# Shaping a minibinder for a nitrogen regulatory IIA protein

A leucine flanked by small residues sits on a loop at the heart of this site, on the PTS system nitrogen regulatory IIA component from Silvimonas. A 72-residue minibinder lays two helices across that loop and a nearby target helix. Nothing here comes from binding measurements; every structure and effect is predicted.

Target: MSSLADLCPPSSILLDVPARTVDDLFEHAACFAEHHYALPASVVLQKLLDRERLGTTALGRGVAIPHARIEGLDYPVMIYIRPTLPLDADTPDGKGLSECIFLLMPAKACQQHLQALADVASALHLRDFRQALREARTQTAVHRVLATAPVHLSRHGLLENAA

Starting binder: MRRRRRRRLKKTIENKLELVAEVKDILKDDPSSEESEEFAKEFREIMKNYIIDYYPDDKDEIEKAFEEFEKQ

Backbone model:
């Protein structure tokens, strides 16, 4: 796995999604997973909601990293969703959610699969990366920004160089 | 107002530590334990830095909370 873009092809980038609540957004992600990966939407939705109930995955600055482990999945899957309007949610800085990066992982996840979660969190920590995502208006533009994300956090201390 | 900011800080710490705990729990089943411990430490630092970025004046409190978590 060489970049976040490899996990999130342009077809997995959903822009201008009509959602009124965080649950609506999770439903869109679950439906996408069913259509594209043959994962039962009701199972995906329940796993995402169960994880979010343990504590919000919102990172602040309008972004969240909802994630779950899903039976039947052999590799991690990433879905980027941007709602039409920011969603009201309990977030670290009080701002609404403008973007969600969903990470679906195999039921028996390991460090390699968790690397994607760490890479997303590390990239979203960078102001220039967040700004580039917000300014990207097409699936291709978003995909290009995801390709710039730093990877392999655990190997070379990439986060330390990005600070 | 100041009480609301402090409640938000404490909740944010709890939520980020939940992410750290989740990562550690998944890694307990991973046979490569030394590399997994180093990965978990790096992930913890990412989460801590997120909080410090939002609450730079509370760095000592944040550091202390993460240190207490590690003792458990």
């Amino acid at each position: 796995m060489s970049s976040l873009a490899d996990l999130c092809p342009p077809s997995s980038i959903l822009l201008d999604v009509p959602a009124r609540t965080v649950d609506d957004l999770f439903e869109h992600a679950a439906c996408f997973a069913e259509h594209h990966y043959a994962l039962p939407a009701s199972v995906v939705l329940q796993k995402l909601l169960d994880r979010e109930r343990l504590g919000t995955t919102a990172l602040g600055r309008g972004v969240a990293i909802p994630h779950a482990r899903i039976e039947g999945l052999d590799y991690p899957v990433m879905i980027y969703i941007r709602p039409t309007l920011p969603l009201d949610a309990d977030t670290p800085d009080g701002k609404g959610l403008s973007e969600c990066i969903f990470l679906l992982m195999p039921a028996k996840a390991c460090q390699q699969h968790l690397q994607a979660l760490a890479d997303v969190a590390s990239a979203l920590h960078l102001r220039d990366f967040r700004q580039a995502l917000r300014e990207a208006r097409t699936q291709t533009a978003v995909h290009r920004v995801l390709a710039t994300a730093p990877v392999h956090l655990s190997r070379h201390g990439l986060l330390e160089n990005a600070a | 107002m100041r009480r609301r900011r402090r409640r938000r800080l404490k909740k944010t710490i709890e939520n980020k530590l939940e992410l750290v705990a989740e990562v550690k729990d998944i890694l307990k089943d991973d046979p490569s334990s030394e590399e997994s411990e180093e990965f978990a430490k790096e992930f913890r630092e990412i989460m801590k830095n997120y909080i410090i970025d939002y609450y730079p004046d509370d760095k000592d409190e944040i550091e202390k909370a993460f240190e207490e978590f590690e003792k458990q």

Each candidate is compared with the baseline, the best design so far. Changes are always to the binder, and the residues they touch belong to the target.

## Lys11 to Arg, Glu22 to Ala, Glu42 to Asp

On the first helix, Lys11 forms a salt bridge with the target's Asp90, while Glu22 pairs with Arg51 and hydrogen-bonds to His67. Glu42, on the second, has no steady partner. Is this candidate predicted to bind more strongly?

No, it appears far weaker, with no reliable placement. Alanine cannot supply Glu22's polar bonds, a plausible cause, though three changes share the blame.

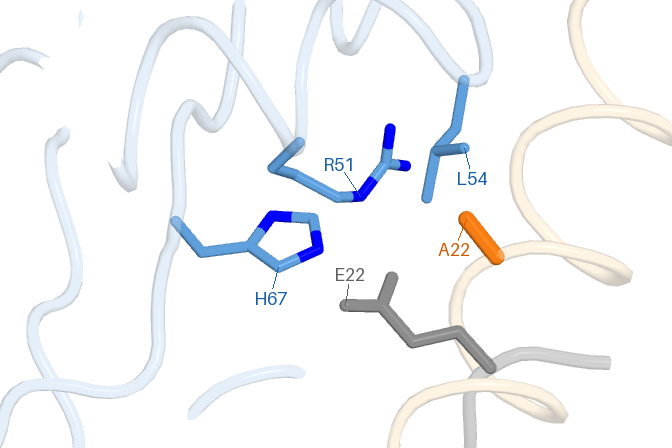
Glu22 to Ala near Arg51, Leu54 and His67, with the old side chain gray, the new orange and target residues blue. The close-ups each come from a single predicted structure, whose polar contacts are dashed; the description keeps to bonds found in a majority of the models.

## Asp53 to Phe

Asp53, late in the second helix, hydrogen-bonds to the target's His125. Does phenylalanine cost us anything?

Yes, a large loss of binding is predicted. The ring lies against Arg61 and leaves His125. A rigid aromatic group may suit this polar edge poorly.

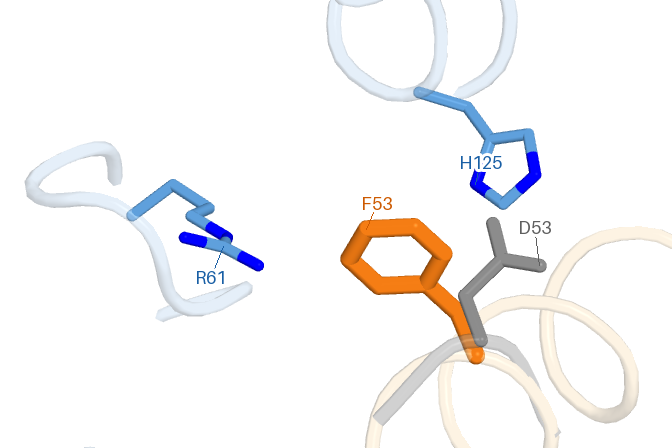
Asp53 to Phe near the target's Arg61 and His125.

## Lys11 to Leu

Lys11 offers its positive charge to the target's Asp90. What is leucine likely to do to binding?

Likely diminish it greatly: the model finds no dependable pose. Leucine cannot form the salt bridge, which suggests that this pair helps anchor the first helix.

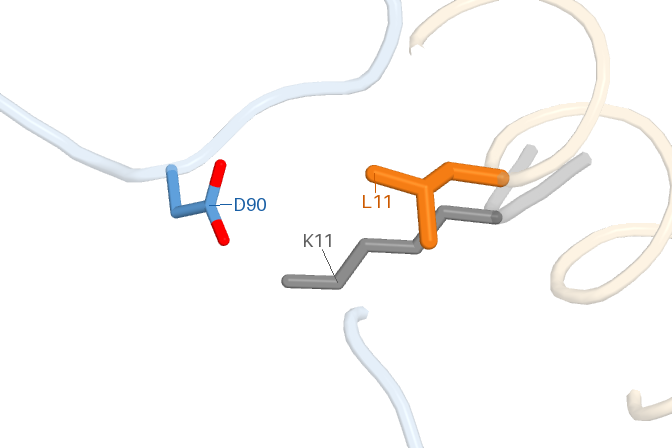
Lys11 to Leu near the target's Asp90.

## Lys11 to Pro, Glu18 to Asp, Tyr50 to Phe

Lys11 pairs with Asp90, and Glu18 rests against Leu54. Tyr50, on the second helix, touches Leu59 and hydrogen-bonds to the target backbone at Ala121 and His125. Should we expect a boost?

No, expect a decline. Pro11 loses Asp90, Asp18 only grazes Leu54, and Phe50 meets Leu59, Leu124 and His125 without hydrogen bonds. Proline also tends to disrupt helices, but no single cause is isolated.

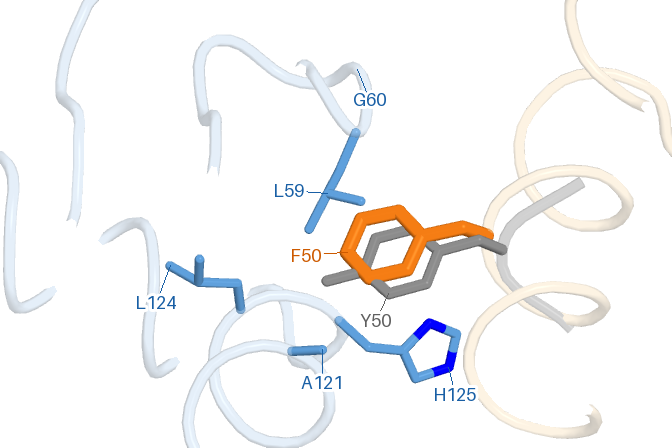
Tyr50 to Phe among the target's Leu59, Ala121, Leu124 and His125.

## Phe39 to Tyr

Phe39, on the second helix, nestles among the target's Gln111, Leu114, Gln115 and Ala118. Should tyrosine be avoided?

Yes, predicted binding drops. Tyr39 retains only Leu114 and Gln115. The added hydroxyl probably keeps the ring from seating as fully.

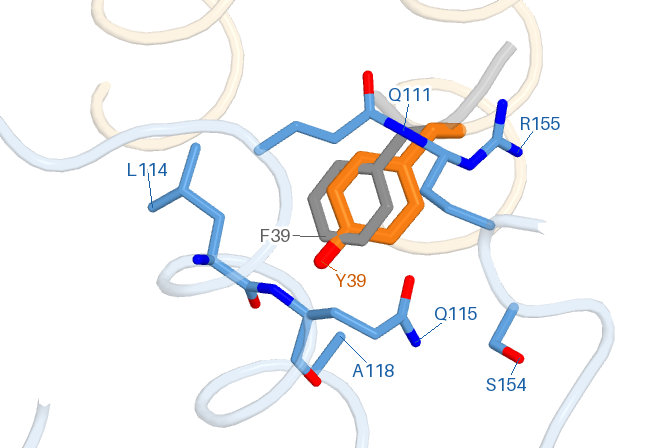
Phe39 to Tyr beside the target's Gln111, Leu114, Gln115 and Ala118.

## Glu18 to Tyr, Ile26 to Met, Tyr50 to Ile

Glu18 touches Leu54; Ile26, on the first helix, meets Arg69, Ala109 and Leu114; Tyr50 spans Leu59, Ala121 and His125. Could these changes weaken the interaction?

Yes, they likely do. Tyr18 adds Arg51, Met26 trades Ala109 for Met105, and Ile50 keeps only His125. The binder's Asn15 and Tyr55 also lose contacts, so the cost may be spread out.

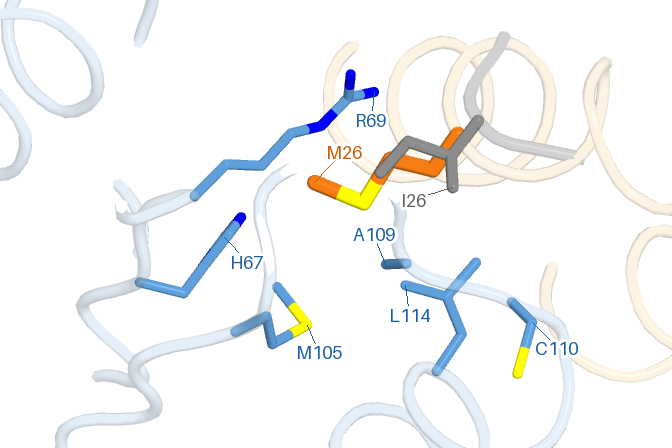
Ile26 to Met near the target's Arg69, Met105, Ala109 and Leu114.

## Asn15 to Asp

Asn15, on the first helix, lies against the target's loop at Gly55 and Thr56. Is aspartate predicted to bind more strongly?

Yes, it appears so, and this becomes the baseline. Asp15 touches the same residues, while Lys11 settles closer against Asp90. The contacts explain little; perhaps the negative charge steadies Lys11, a helical turn away.

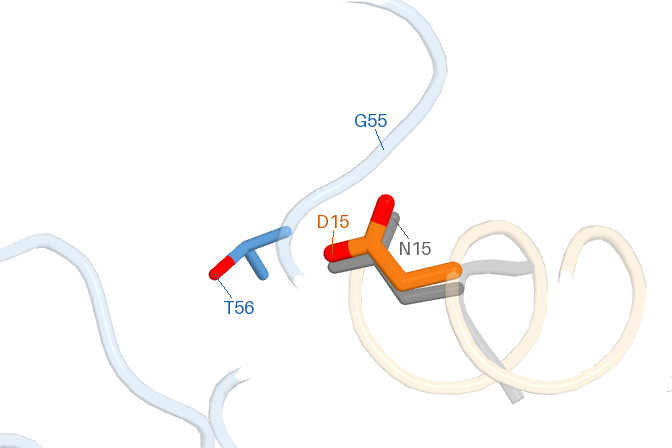
Asn15 to Asp beside the target's Gly55 and Thr56.

## Glu42 to Ser, Phe43 to Ser, Tyr54 to Val

All three lie on the second helix. Glu42 brushes His152, Phe43 covers Leu117 and Ala118, and Tyr54 bonds to the backbone of Leu59 and Arg61 while touching Gly60, Pro92 and Asp93. Do smaller side chains cost us anything?

Yes, much of the predicted binding is lost. The binder shifts, bringing Ser42 to Leu59 and Val54 to Arg69 and Ala109, while Ser43 makes only glancing contact. Removing both rings may leave too little to hold it in place.

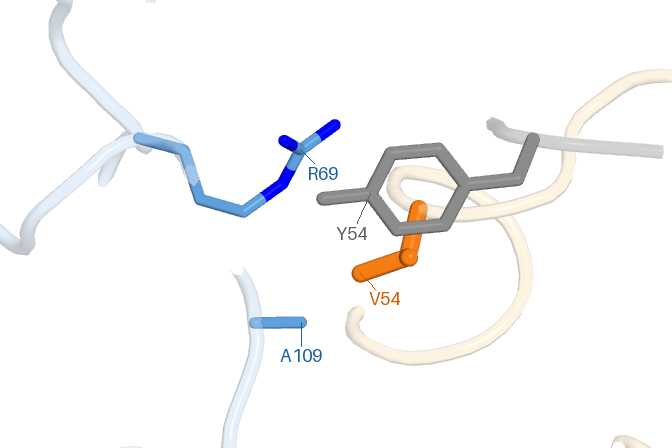
Tyr54 to Val near the target's Arg69 and Ala109, with the old binder laid onto the new pose.

## Phe39 to Ala

Phe39 covers the target helix from Gln111 to Ala118. What is alanine likely to do?

Likely diminish binding. Ala39 scarcely reaches Gln115. With tyrosine also unfavorable, this spot seems to want both bulk and a nonpolar tip.

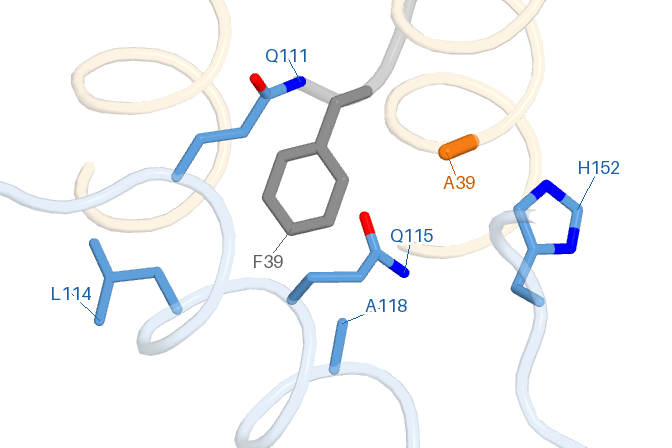
Phe39 to Ala beside the target's Gln111, Leu114, Gln115 and Ala118.

## Glu18 to Lys

Glu18 leans on the target's Leu54. Should we expect reversing its charge to boost binding?

No, expect a decline, although Lys18 keeps Leu54 and adds a hydrogen bond to its backbone. The contacts do not explain this; repulsion from the target's nearby Arg51 is one possibility.

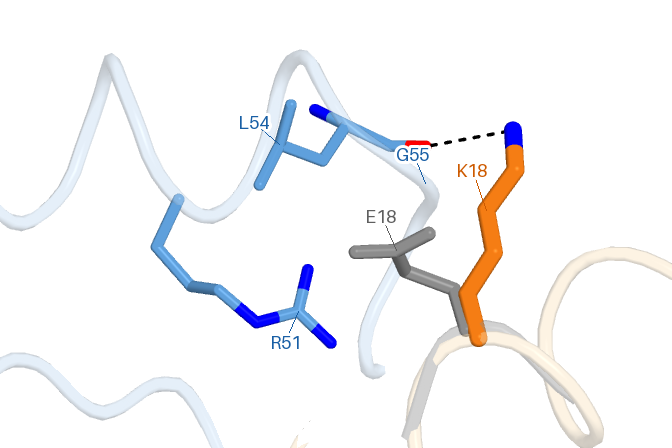
Glu18 to Lys near the target's Arg51, Leu54 and Gly55.

## Val23 to Tyr, Glu38 to Tyr, Glu42 to Tyr

Val23, on the first helix, touches the target's Leu114. On the second, Glu38 has no steady partner and Glu42 skims His152. Should three tyrosines be avoided?

Yes, predicted binding drops sharply. Tyr23 reaches Leu114 and Ala118, Tyr38 bonds to His152, and Tyr42 meets Ala118 and His152. But Phe39 loses Leu114 and Ala118, and Ser36 loses a hydrogen bond to Gln111. The newcomers seem to displace better contacts.

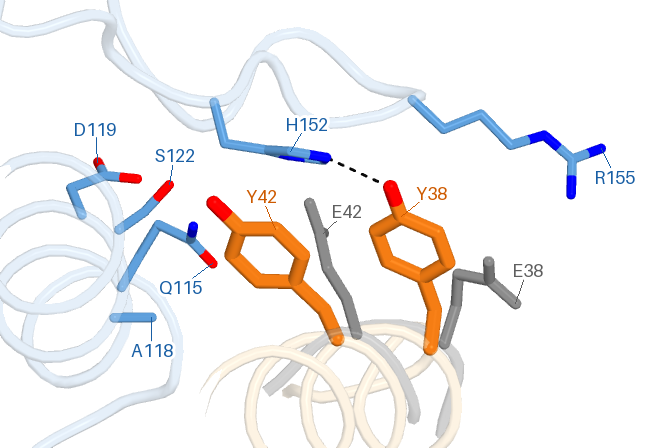
Glu38 to Tyr and Glu42 to Tyr near the target's Ala118 and His152.

## Val23 to Thr, Ser36 to Tyr, Tyr50 to Met

Val23 meets Leu114, Ser36 on the second helix hydrogen-bonds to Gln111, and Tyr50 bonds to the backbone of Ala121 and His125. Could this candidate weaken the interaction?

Yes, likely by a wide margin. Thr23 keeps Leu114, Tyr36 merely rests against Gln111, and Met50 touches Leu59 and His125. Lost hydrogen bonds or a polar group beside Leu114 could each contribute.

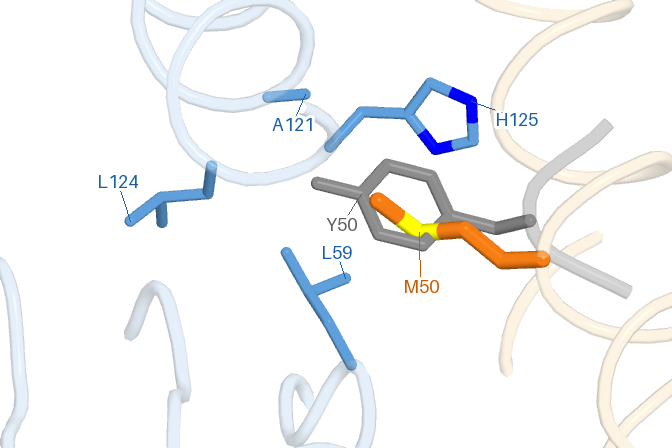
Tyr50 to Met among the target's Leu59, Ala121 and His125.

## Asp53 to Leu

Asp53 still hydrogen-bonds to the target's His125. Is the leucine candidate predicted to bind more strongly?

No, it appears comparable, and Asp53 stays. Leu53 only brushes Arg61 and His125. The hydrogen bond thus seems dispensable, pointing to the ring itself as phenylalanine's problem.

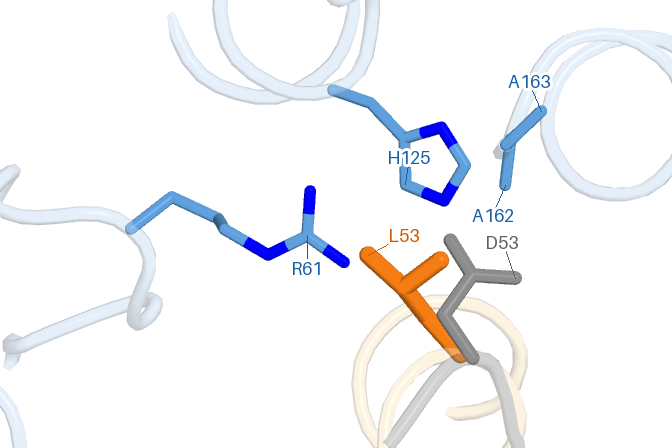
Asp53 to Leu near the target's Arg61 and His125.

## Glu45 to Asn, Tyr50 to Ile, Tyr54 to Asn

Glu45, on the second helix, has no steady partner. Tyr50 spans Leu59, Ala121 and His125, and Tyr54 lies along the target loop from Leu59 to Arg61. Do these changes cost us anything?

No, the candidate gains predicted binding and becomes the baseline. Asn45 remains free, Ile50 touches Leu59 and His125, and Asn54 keeps the hydrogen bond to Leu59's backbone. Elsewhere, Lys16 gains a bond to Thr56's backbone, Ile46 reaches Ala118, and Asp53 exchanges its His125 bond for one with Arg61.

Smaller side chains may let the binder settle against the loop. Ile50 also appeared in a weaker candidate, so the credit belongs to the combination.

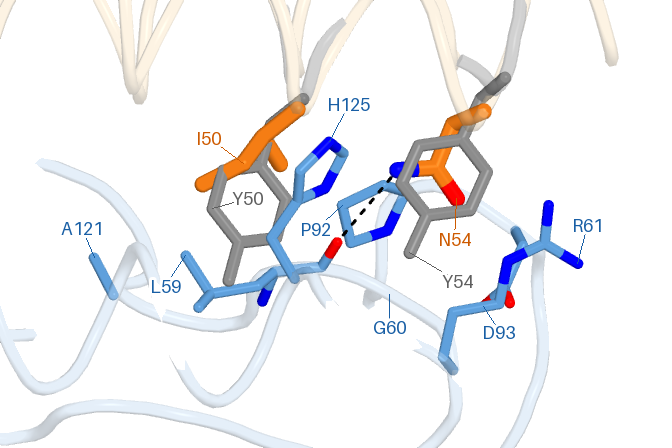
Tyr50 to Ile and Tyr54 to Asn near the target's Leu59, Arg61 and His125.

## Lys16 to Leu, Val23 to Arg, Ser32 to Ala

Lys16, on the first helix, touches Leu59 and bonds to the backbone of Thr56 and Ala58. Val23 meets Leu114, and Ser32, in the connecting loop, has no steady partner. What is likely to happen to binding?

It likely falls steeply, and no trustworthy pose emerges. Leucine's side chain cannot make Lys16's bonds, and arginine brings bulk and charge to a nonpolar spot; either might be responsible.

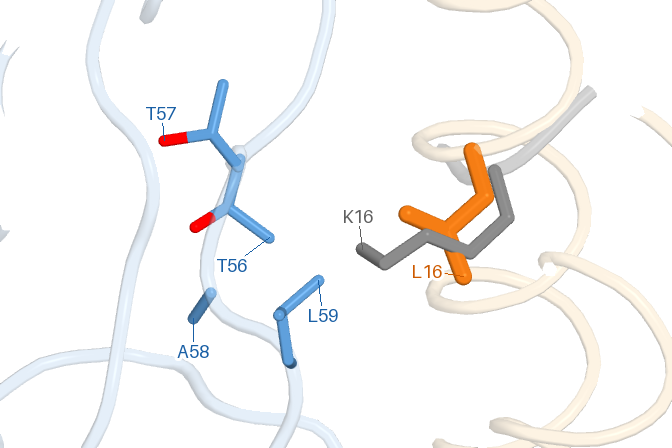
Lys16 to Leu near the target's Thr56, Ala58 and Leu59, with the candidate laid onto the earlier design's pose.

## Ile46 to Leu

Ile46, on the second helix, rests against the target's Ala118 and Ala121. Should we expect a boost from leucine?

No, expect little change, and Ile46 stays. Leu46 adds Ser122 while the binder's Phe43 loses Leu117. This shallow patch apparently accepts either shape.

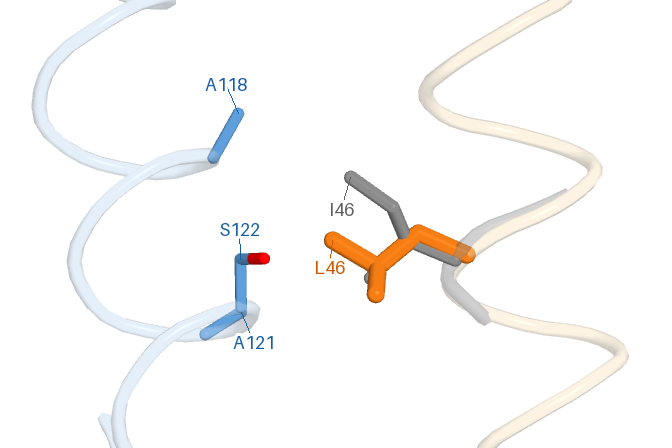
Ile46 to Leu beside the target's Ala118, Ala121 and Ser122.

## Val23 to Tyr

Val23 sits against the target's Leu114. Should tyrosine, on its own, be avoided?

Yes, predicted binding drops heavily. Tyr23 still touches Leu114, but Phe39 again loses Leu114 and Ala118, and Ser36 its bond to Gln111. This one ring reproduces the contact losses seen with three tyrosines, probably by crowding the second helix.

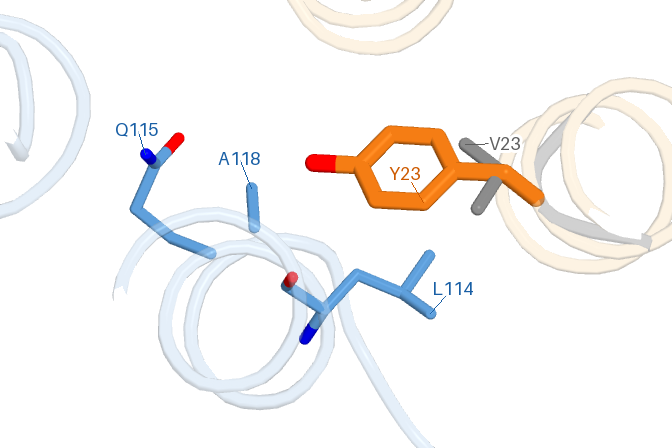
Val23 to Tyr near the target's Leu114, Gln115 and Ala118.

## The resulting design

The best design carries Asn15 to Asp, Glu45 to Asn, Tyr50 to Ile and Tyr54 to Asn. It is predicted to bind far better than the start, with a confidently modelled interface.

Final binder: MRRRRRRRLKKTIEDKLELVAEVKDILKDDPSSEESEEFAKEFRNIMKNIIIDNYPDDKDEIEKAFEEFEKQ

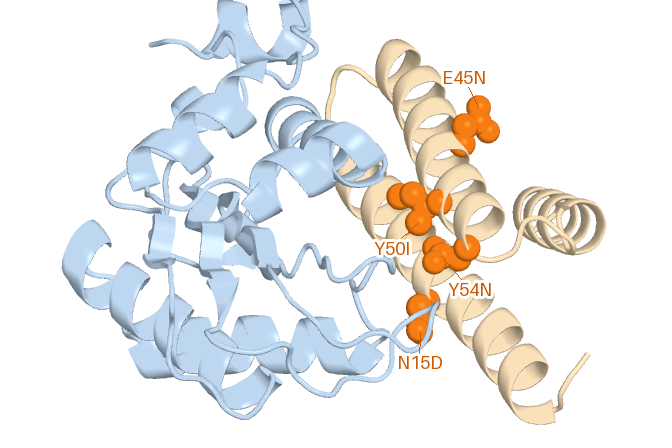
The final complex, target pale blue and binder pale orange, with side chains that differ from the start as orange spheres.

## What this target wants

Against the target helix bearing Leu114 and Ala118, the predictions favor fitted nonpolar side chains: a compact Val23, phenylalanine at 39, and isoleucine or leucine at 46. Ile26, Leu27 and Phe43 complete this patch, though none is tested alone.

Around it, they favor Lys11 opposite the target's Asp90, Asp15 by Gly55 and Thr56, and Glu18 by Leu54. Near the target's Leu59, Ile50 and Asn54 do well together with Asn45. On less direct evidence, keep the hydrogen bonds from Lys16 to the target loop, Glu22 to His67 and Ser36 to Gln111, along with Glu22's salt bridge to Arg51.

The predictions argue against tyrosine at binder position 23, phenylalanine at 53, a nonpolar residue at 11, lysine at 18, and shrinking Phe39 or giving it a hydroxyl. Judge each new contact by what it displaces.